# Reading mutations at a nanobody interface

The target, a thioesterase domain-containing protein from Corynebacterium: MGKKGKLDALLEASVENGFDSSLNLNYVSVEQDEVRAAITIDSSLWQPAGIVHGGVFCSIVESVASAGATAWVLENSTERAFVGIANTTDFFRSVRDGGLTAIGRPLHQGRRTQVWSVEVFARDILVARGTLRGQNIRRG

The starting binder, a 114-residue nanobody: QVQLVESGGGLVQAGGSLRLSCAASGSLSSYSVTGWYRQAPGKQRELVAAIAIDESTYYADSVKGRFTLSRDNAKNTVYLQMNSLKPEDTAVYYCNVRYKQSYWGQGTQVTVSS

Predicted starting complex, target first:
């Protein structure tokens, strides 16, 4: 199984059986320099007032950035794994229904540290943006 | 559960065009991602083009500018218009839809001769 196949298997497991399933998150593409995901909004993602919970956006940032960071690690340092350390997410607009597209891009990819920016859109309108900083740590 | 049936593959000379169709037995608007993948002999399946639930589109770099994905929700059909075909585009092309689980068509062969 190649590096791309290993990554695809990890992401499928997360979407089917992990927290990404709870987010209704599905990946469109995952590369070491760009990640795109689609999120389907339903009432399970709402806060009590009937708009998407702010934590959902934080979680999208975490998942999308971590997927891209893992893609980089698998290509560049197979003895390491990416772990998120700090997540800062800004919320610009409330959203109730429909779909979201998240686009992640790296700001920095080093031996020990990665920083990713993730933008979240509803039909081309930016609704949230976050930064995830994390570390490439040795497995073991 | 949805059934997906691809059509429109075949043999074509380099520089030619083909249009692939994928007919779905249910509503395509129910899925977060709809798209086309391809697999050449001895290679891993790769994403070619996709459309997300918010209608944003993605194209692999190798096909950008040559291939166009479109969707007709009234017919529950997604299309891939392939122009300026190259021998490297030779593969089995698969339709895929995703919402937590993936559903795949049977595939349609595209062969581009030089």
């Amino acid at each position: 199984m190649g590096k791309k196949g290993k990554l695809d298997a990890l992401l499928e497991a997360s979407v089917e059986n992990g927290f990404d399933s709870s987010l209704n998150l599905n990946y469109v593409s995952v590369e070491q320099d760009e990640v795109r995901a689609a999120i389907t909004i339903d009432s399970s993602l709402w806060q009590p007032a009937g708009i998407v919970h702010g934590g959902v956006f934080c979680s999208i940032v975490e998942s999308v950035a971590s997927a891209g960071a893992t893609a980089w690690v698998l290509e560049n340092s197979t003895e390491r794994a990416f772990v998120g350390i700090a997540n800062t997410t800004d919320f610009f607009r409330s959203v109730r229904d429909g779909g979201l597209t998240a686009i992640g891009r790296p700001l920095h990819q080093g031996r020990r540290t990665q920083v990713w920016s993730v933008e979240v859109f509803a039909r081309d309108i930016l609704v949230a943006r976050g930064t995830l900083r994390g570390q490439n740590i040795r497995r073991g | 559960q949805v059934q997906l049936v691809e059509s429109g593959g075949g043999l074509v000379q380099a520089g030619g065009s083909l249009r692939l169709s994928c007919a779905a037995s249910g509503s395509l608007s129910s899925y977060s991602v709809t798209g086309w993948y391809r697999q050449a002999p001895g290679k891993q399946r790769e994403l070619v083009a996709a459309i997300a639930i918010d209608e944003s589109t993605y194209y692999a770099d190798s096909v950008k500018g040559r291939f166009t994905l479109s969707r007709d929700n009234a017919k529950n059909t997604v299309y891939l218009q392939m122009n300026s075909l190259k021998p490297e585009d030779t593969a089995v092309y698969y339709c895929n839809v995703r919402y937590k689980q993936s559903y795949w068509g049977q595939g349609t062969q595209v062969t581009v001769s030089s």

Numbering is sequential along each chain, not by an antibody scheme. The site spans target strands bearing Asn26, Val28, Arg36, Thr40 and Thr101, with Asn24 and Arg123 in nearby loops. All structures and outcomes here are computed predictions, untested by experiment. Each candidate mutates the template, the best binder so far.

## Arg98Met + Tyr99Leu

Problem: In CDR3, Arg98 hydrogen-bonds to the target's Tyr27 backbone, and Tyr99 contacts target Asn24 and Thr40. Will these mutations let the binder engage more strongly?

Solution: No, far less strongly, by prediction. No reliable pose emerges, so the cost of removing both polar groups can only be guessed.

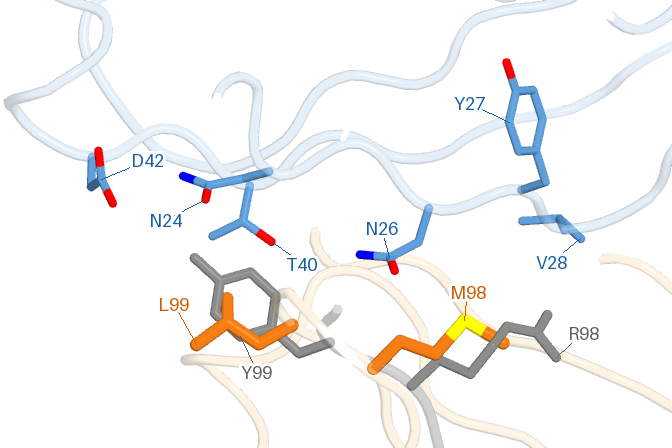
Arg98Met + Tyr99Leu near target Asn24, Tyr27 and Thr40, with old side chains gray, new ones orange and target residues blue. Dashes in these pictures mark polar contacts in a single prediction; a bond that most other predictions lack is treated as absent in the text.

## Tyr58Gln + Arg98Lys

Problem: CDR2's Tyr58 rests against target Val28, Ser29 and Arg36, while binder Arg98 bonds to target Tyr27. What happens to binding with both replaced?

Solution: Predicted binding deteriorates sharply. Gln58 loses target Ser29, and Lys98 trades the backbone bond for contact with target Asn26. CDR3 also loosens around target Asn24, which may contribute.

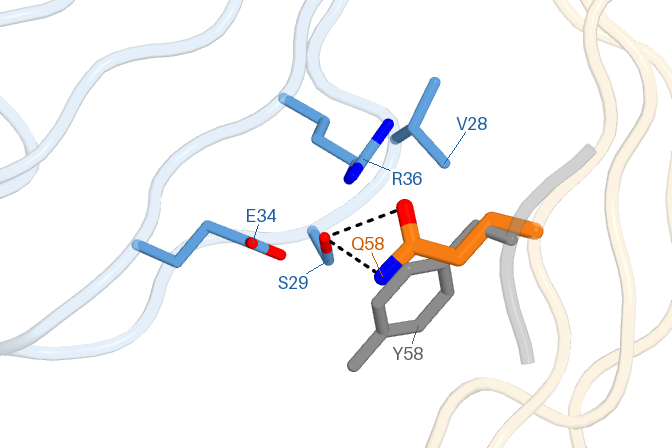
Tyr58Gln beside target Val28, Ser29 and Arg36.

## Ile53Tyr + Tyr99Arg

Problem: CDR2's Ile53 touches target Thr40 and Gly99; binder Tyr99 hydrogen-bonds to target Asn24. Does binding survive these mutations intact?

Solution: No, it is predicted to weaken. Tyr53 bonds to the target backbone at Gly99 and Leu100, and Arg99 forms a salt bridge with target Asp42. Hydrogen bonds lost at binder positions 56, 99 and 100 may outweigh these additions.

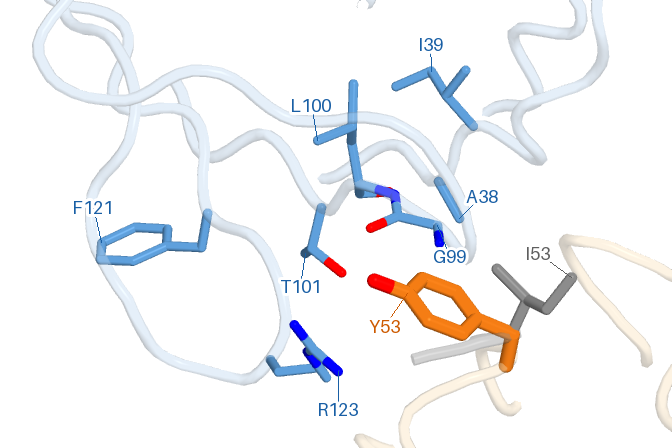
Ile53Tyr beside target Ala38, Gly99 and Leu100.

## Ser56Thr + Tyr99Arg

Problem: CDR2's Ser56 hydrogen-bonds to target Thr101, and binder Tyr99 to target Asn24. Is this candidate a gain or a loss?

Solution: A predicted loss. Thr56 only grazes target Thr101, while Arg99 again pairs with target Asp42. The salt bridge may be a poor substitute for the aromatic ring's packing.

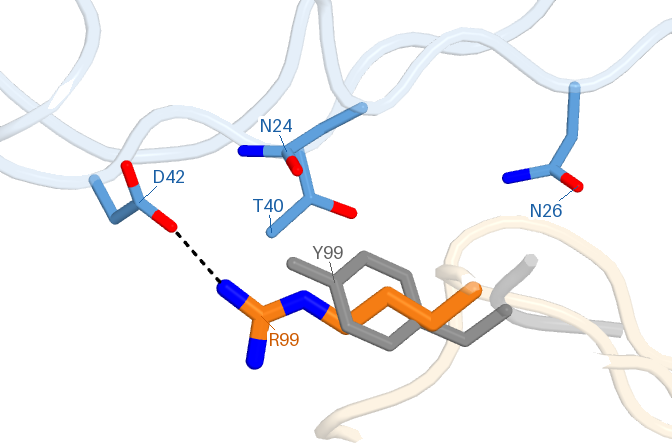
Tyr99Arg among target Asn24, Asn26, Thr40 and Asp42.

## Ser32Thr + Arg98Lys

Problem: CDR1's Ser32 hydrogen-bonds to target Asn26 and Thr40, and binder Arg98 to the target's Tyr27 backbone. Will this pair strengthen engagement?

Solution: Yes, predicted binding is stronger, and this becomes the template. Thr32 keeps the bond to target Thr40 and nestles against target Asn26, Ala38 and Ile39. Lys98 preserves the backbone bond, although CDR3 loses some contact with target Asn24. Threonine's extra methyl plausibly improves the fit while its hydroxyl keeps working.

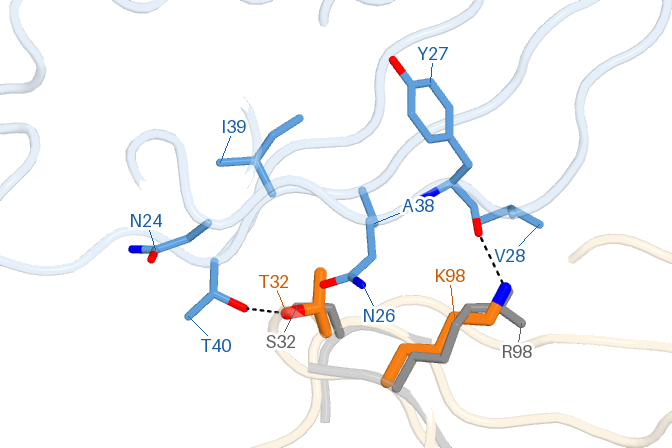
Ser32Thr + Arg98Lys near target Asn26, Tyr27, Ala38 and Thr40.

## Tyr58Ile + Lys98Glu

Problem: Binder Tyr58 lies against target Val28, Ser29 and Arg36; Lys98 meets target Asn26 and Tyr27. How does binding respond to these mutations?

Solution: It is expected to deteriorate greatly, and no dependable pose is found. Glutamate cannot donate a hydrogen bond as lysine does, which is one possible cause.

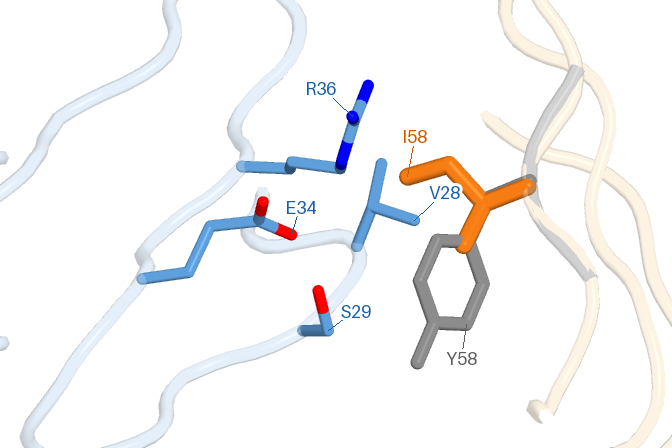
Tyr58Ile in superposition near target Val28, Ser29 and Arg36.

## Thr32Leu + Lys98Asn

Problem: Binder Thr32 fits against target Asn26, Ala38, Ile39 and Thr40, and Lys98 bonds to target Tyr27. Does binding come through intact?

Solution: No, modelled binding weakens greatly, and the pose shifts. Leu32 touches only target Thr40, Asn98 bonds to target Leu25 and Asn26, and binder Asp54 loses its hydrogen bonds. Leucine may be too bulky for threonine's place.

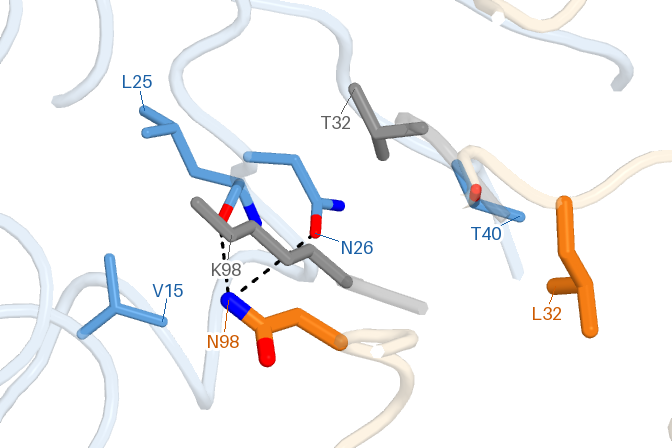
Thr32Leu + Lys98Asn in superposition near target Val15, Leu25, Asn26 and Thr40.

## Asp54Tyr + Tyr99Arg

Problem: CDR2's Asp54 hydrogen-bonds to target Thr101 and the Arg123 backbone; binder Tyr99 leans on target Thr40. Would you expect a gain or a loss?

Solution: A large predicted loss. Tyr54 exchanges both bonds for one to the target's Gly99 backbone, and Arg99 scarcely reaches target Asn26. A compact carboxylate probably suits this spot beside a target arginine better than a ring does.

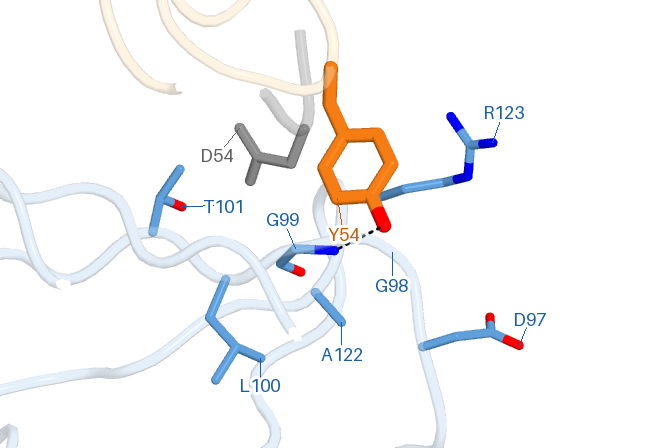
Asp54Tyr near target Gly98, Gly99, Thr101 and Arg123.

## Tyr99Ser + Lys100Arg

Problem: In CDR3, Tyr99 touches target Thr40, and Lys100 bonds to target Asn24 and Asn26. Will replacing both tighten binding?

Solution: No, the model predicts weaker binding. Arg100 reaches target Ser21, Asp42 and Ser44, while Ser99 offers only a backbone bond to target Asn26. Losing the ring's packing, along with CDR2 contacts to target Arg123 and Thr101, may cost more.

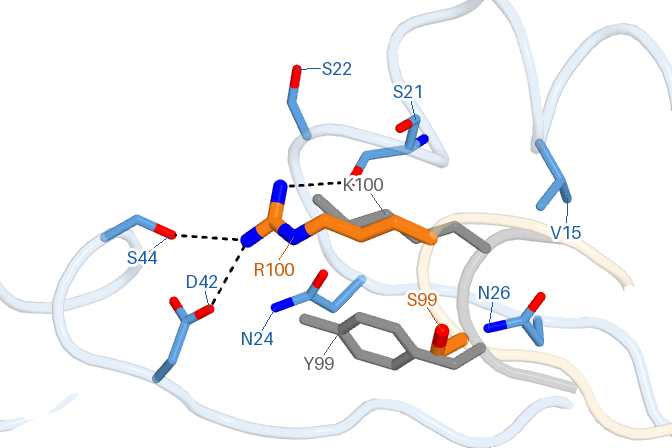
Tyr99Ser + Lys100Arg near target Ser21, Asn26, Asp42 and Ser44.

## Ala50Trp + Asp54His

Problem: In CDR2, Ala50 just brushes target Val28, and Asp54 bonds to target Thr101 and Arg123. What happens when the binder carries these mutations?

Solution: Computed binding deteriorates sharply. Trp50 meets target Val28 and Arg36, and His54 touches target Arg123 and Asp124 without hydrogen bonding. The binder shifts, perhaps to accommodate tryptophan's bulk.

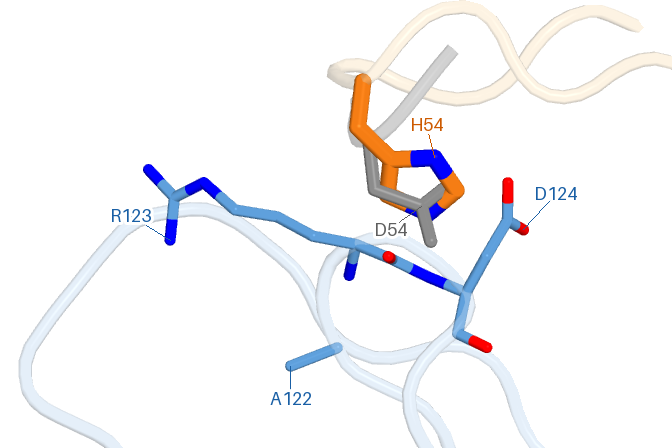
Asp54His in superposition near target Ala122, Arg123 and Asp124.

## Thr32Ile + Ala50Phe

Problem: Binder Thr32 hydrogen-bonds to target Thr40, while Ala50 sits at the edge of target Val28. Does binding survive this pair?

Solution: No, it is predicted to weaken greatly, with no trustworthy pose. Isoleucine lacks the hydroxyl and phenylalanine could crowd the interface, but both explanations are conjecture.

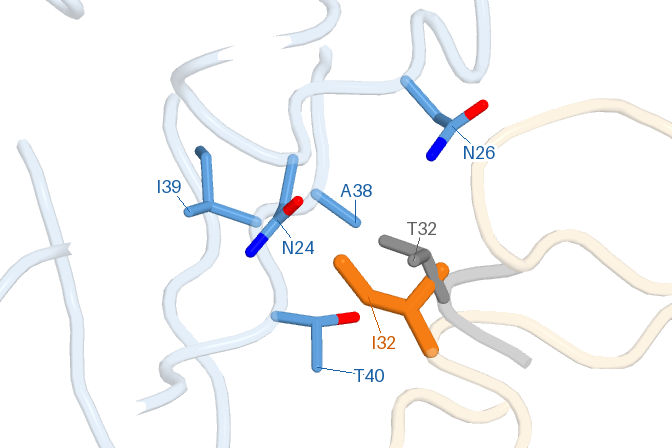
Thr32Ile near target Asn26, Ala38, Ile39 and Thr40.

## Thr32Ile + Asp54Ile

Problem: Binder Thr32 bonds to target Thr40, and Asp54 to target Thr101 and Arg123. Is isoleucine at both positions a gain or a loss?

Solution: A large loss in the model, which cannot place the binder with confidence. Hydrocarbon side chains presumably fail to replace the hydrogen bonds at these positions.

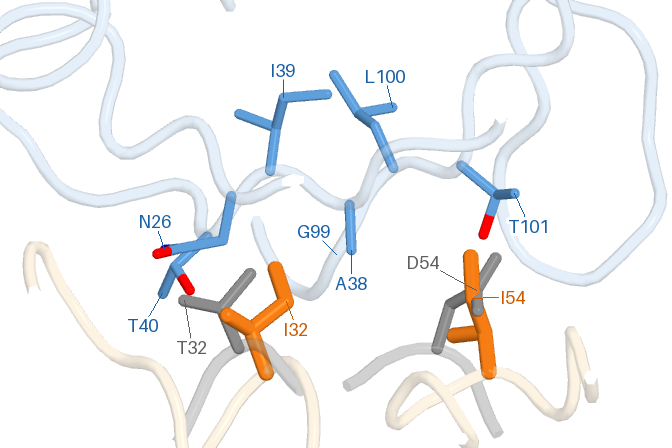
Thr32Ile + Asp54Ile near target Ala38, Thr40, Gly99 and Thr101.

## Ala52Leu + Ser56Thr

Problem: In CDR2, Ala52 hardly reaches target Ala38 and Thr101, and Ser56 bonds to the latter. Will these mutations let the binder engage more strongly?

Solution: Yes, more strongly by prediction, and both join the template. Leu52 settles against target Ala38 and Thr101, while Thr56 gives up the bond and skims target Arg123. Framework Tyr37 gains a bond to the target's Val28 backbone as binder Lys98 loses its own to Tyr27. Leucine probably fills spare space, though its effect is not isolated.

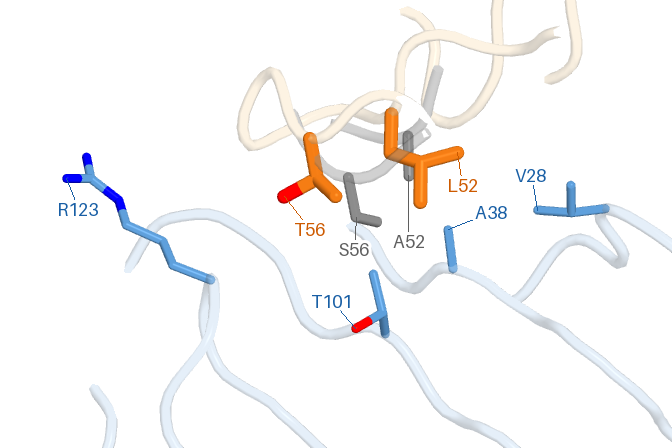
Ala52Leu + Ser56Thr near target Val28, Ala38, Thr101 and Arg123.

## Leu52Asn + Ile53His

Problem: Binder Leu52 covers target Ala38 and Thr101; Ile53 lightly touches target Ile39, Thr40 and Gly99. What becomes of binding with polar replacements?

Solution: Predicted binding deteriorates greatly, despite new hydrogen bonds from Asn52 to target Thr101 and from His53 to target Thr40, Gly98 and Gly99. These may not repay the cost of stripping water from polar groups.

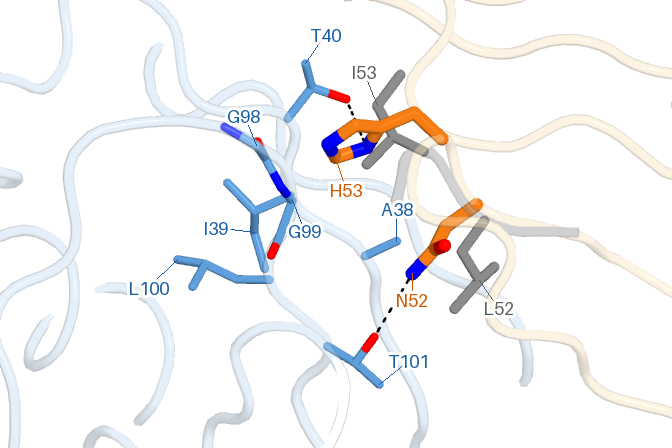
Leu52Asn + Ile53His near target Ala38, Thr40, Gly99 and Thr101.

## Val33Phe + Lys98Tyr

Problem: CDR1's Val33 contacts target Val28, and binder Lys98 lies along target Asn26. Does binding stay intact with two aromatic replacements?

Solution: No, it weakens sharply in the model. Phe33 moves to target Asn26, and Tyr98 bonds to the target backbone at Val15 and Leu25. The pose shifts and CDR2 loses contacts with target Thr101 and Arg123, suggesting that the rings displace the binder.

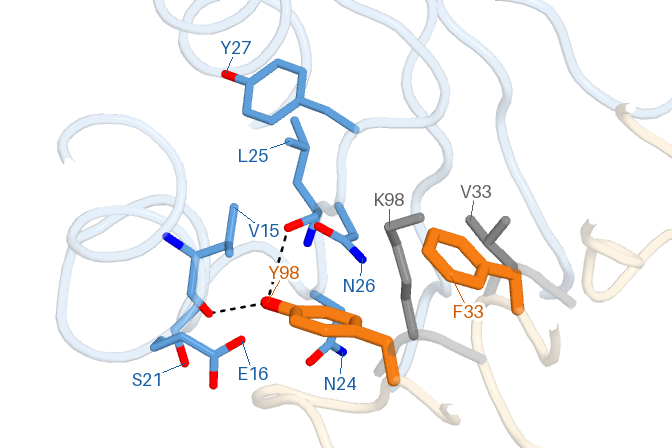
Val33Phe + Lys98Tyr near target Val15, Asn24, Leu25 and Asn26.

## Tyr58Gln + Tyr59Trp

Problem: In CDR2, Tyr58 now rests only on target Arg36, and Tyr59 has no steady target contact. Is this candidate a gain or a loss, in your view?

Solution: A predicted gain, making it the template. Gln58 and the Trp59 backbone both hydrogen-bond to target Arg36, and binder Glu55 gains a salt bridge with target Arg123. Arginine's hydrogen-bond donors plausibly welcome these partners. Tyr58Gln fares badly alongside Arg98Lys in the starting binder, so context or the accompanying mutation appears to matter.

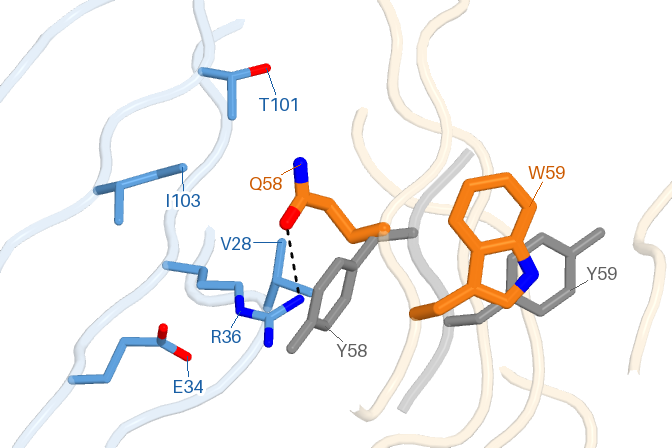
Tyr58Gln + Tyr59Trp near target Val28, Glu34 and Arg36.

## Val33Phe + Tyr99Met

Problem: Binder Val33 meets target Val28, and Tyr99 meets target Thr40. Will these mutations give a firmer hold?

Solution: No, a far weaker one is predicted, with no convincing pose to explain it. Val33Phe appears in both this loss and an earlier one, hinting at limited room there.

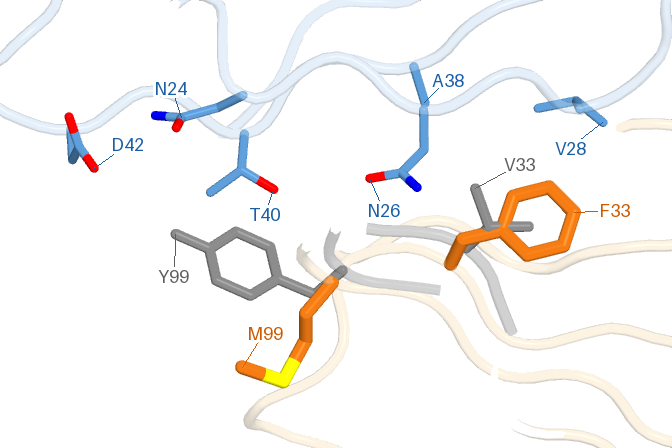
Val33Phe + Tyr99Met in superposition near target Asn26, Val28 and Thr40.

## Leu52Ile + Ile53Val

Problem: Binder Leu52 now contacts target Val28, Ala38 and Thr101, while Ile53 skims target Ile39, Thr40, Gly98 and Gly99. What happens to binding with this pair?

Solution: Predicted binding stays about level, and the template is kept. Ile52 retains only target Ala38, and Val53 remains peripheral. Preserving aliphatic character seems to matter more here than exact shape.

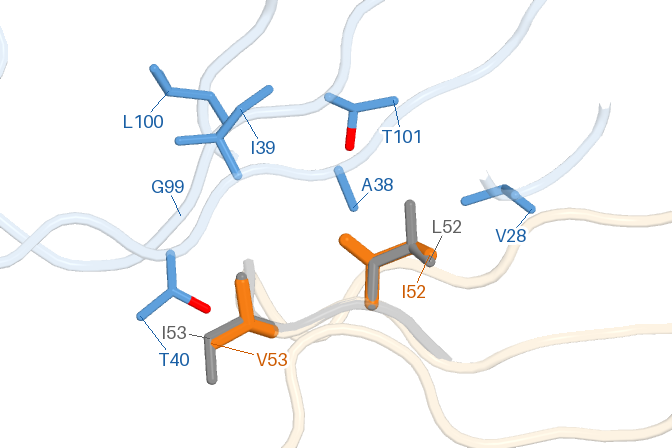
Leu52Ile + Ile53Val near target Val28, Ala38, Thr40 and Thr101.

## What this target wants

The best design carries Ser32Thr + Ala52Leu + Ser56Thr + Tyr58Gln + Tyr59Trp + Arg98Lys. It is predicted to bind far better than the starting nanobody, with a confidently modelled interface.

Its sequence: QVQLVESGGGLVQAGGSLRLSCAASGSLSSYTVTGWYRQAPGKQRELVAAILIDETTQWADSVKGRFTLSRDNAKNTVYLQMNSLKPEDTAVYYCNVKYKQSYWGQGTQVTVSS

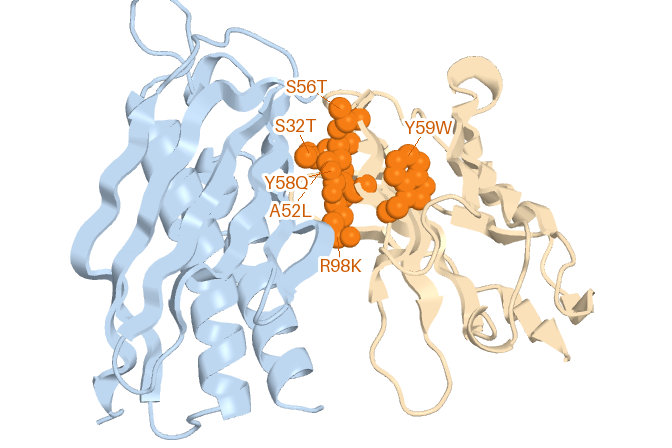
The whole final complex, with the target pale blue, the binder pale orange and side chains that differ from the start as orange spheres.

Because the mutations come in pairs, preferences at single positions are inferences. Against the target's strands, the predictions favor modest, well-fitted binder side chains: threonine at 32 to bond with target Thr40, valine at 33 against target Val28, and leucine or isoleucine at 52 over target Ala38, with an aliphatic neighbor at 53.

Around that core, they favor polar partners. Binder Asp54 bonds to target Thr101 and Arg123, binder Glu55 pairs with that arginine, and binder Gln58 and the Trp59 backbone engage target Arg36. In CDR3, Lys98 lies on target Asn26, Tyr99 on target Thr40, and Lys100 bonds to target Asn24 and Asn26. Framework Tyr37 and Leu47 add support at target Val28.

The predictions disfavor candidates with large rings at binder positions 33 or 50, leucine or isoleucine at 32, polar residues at both 52 and 53, no positive charge at 98, or replacements for Asp54 or Tyr99. New hydrogen bonds and salt bridges do not ensure better predicted binding, so each must be weighed against the contacts it displaces.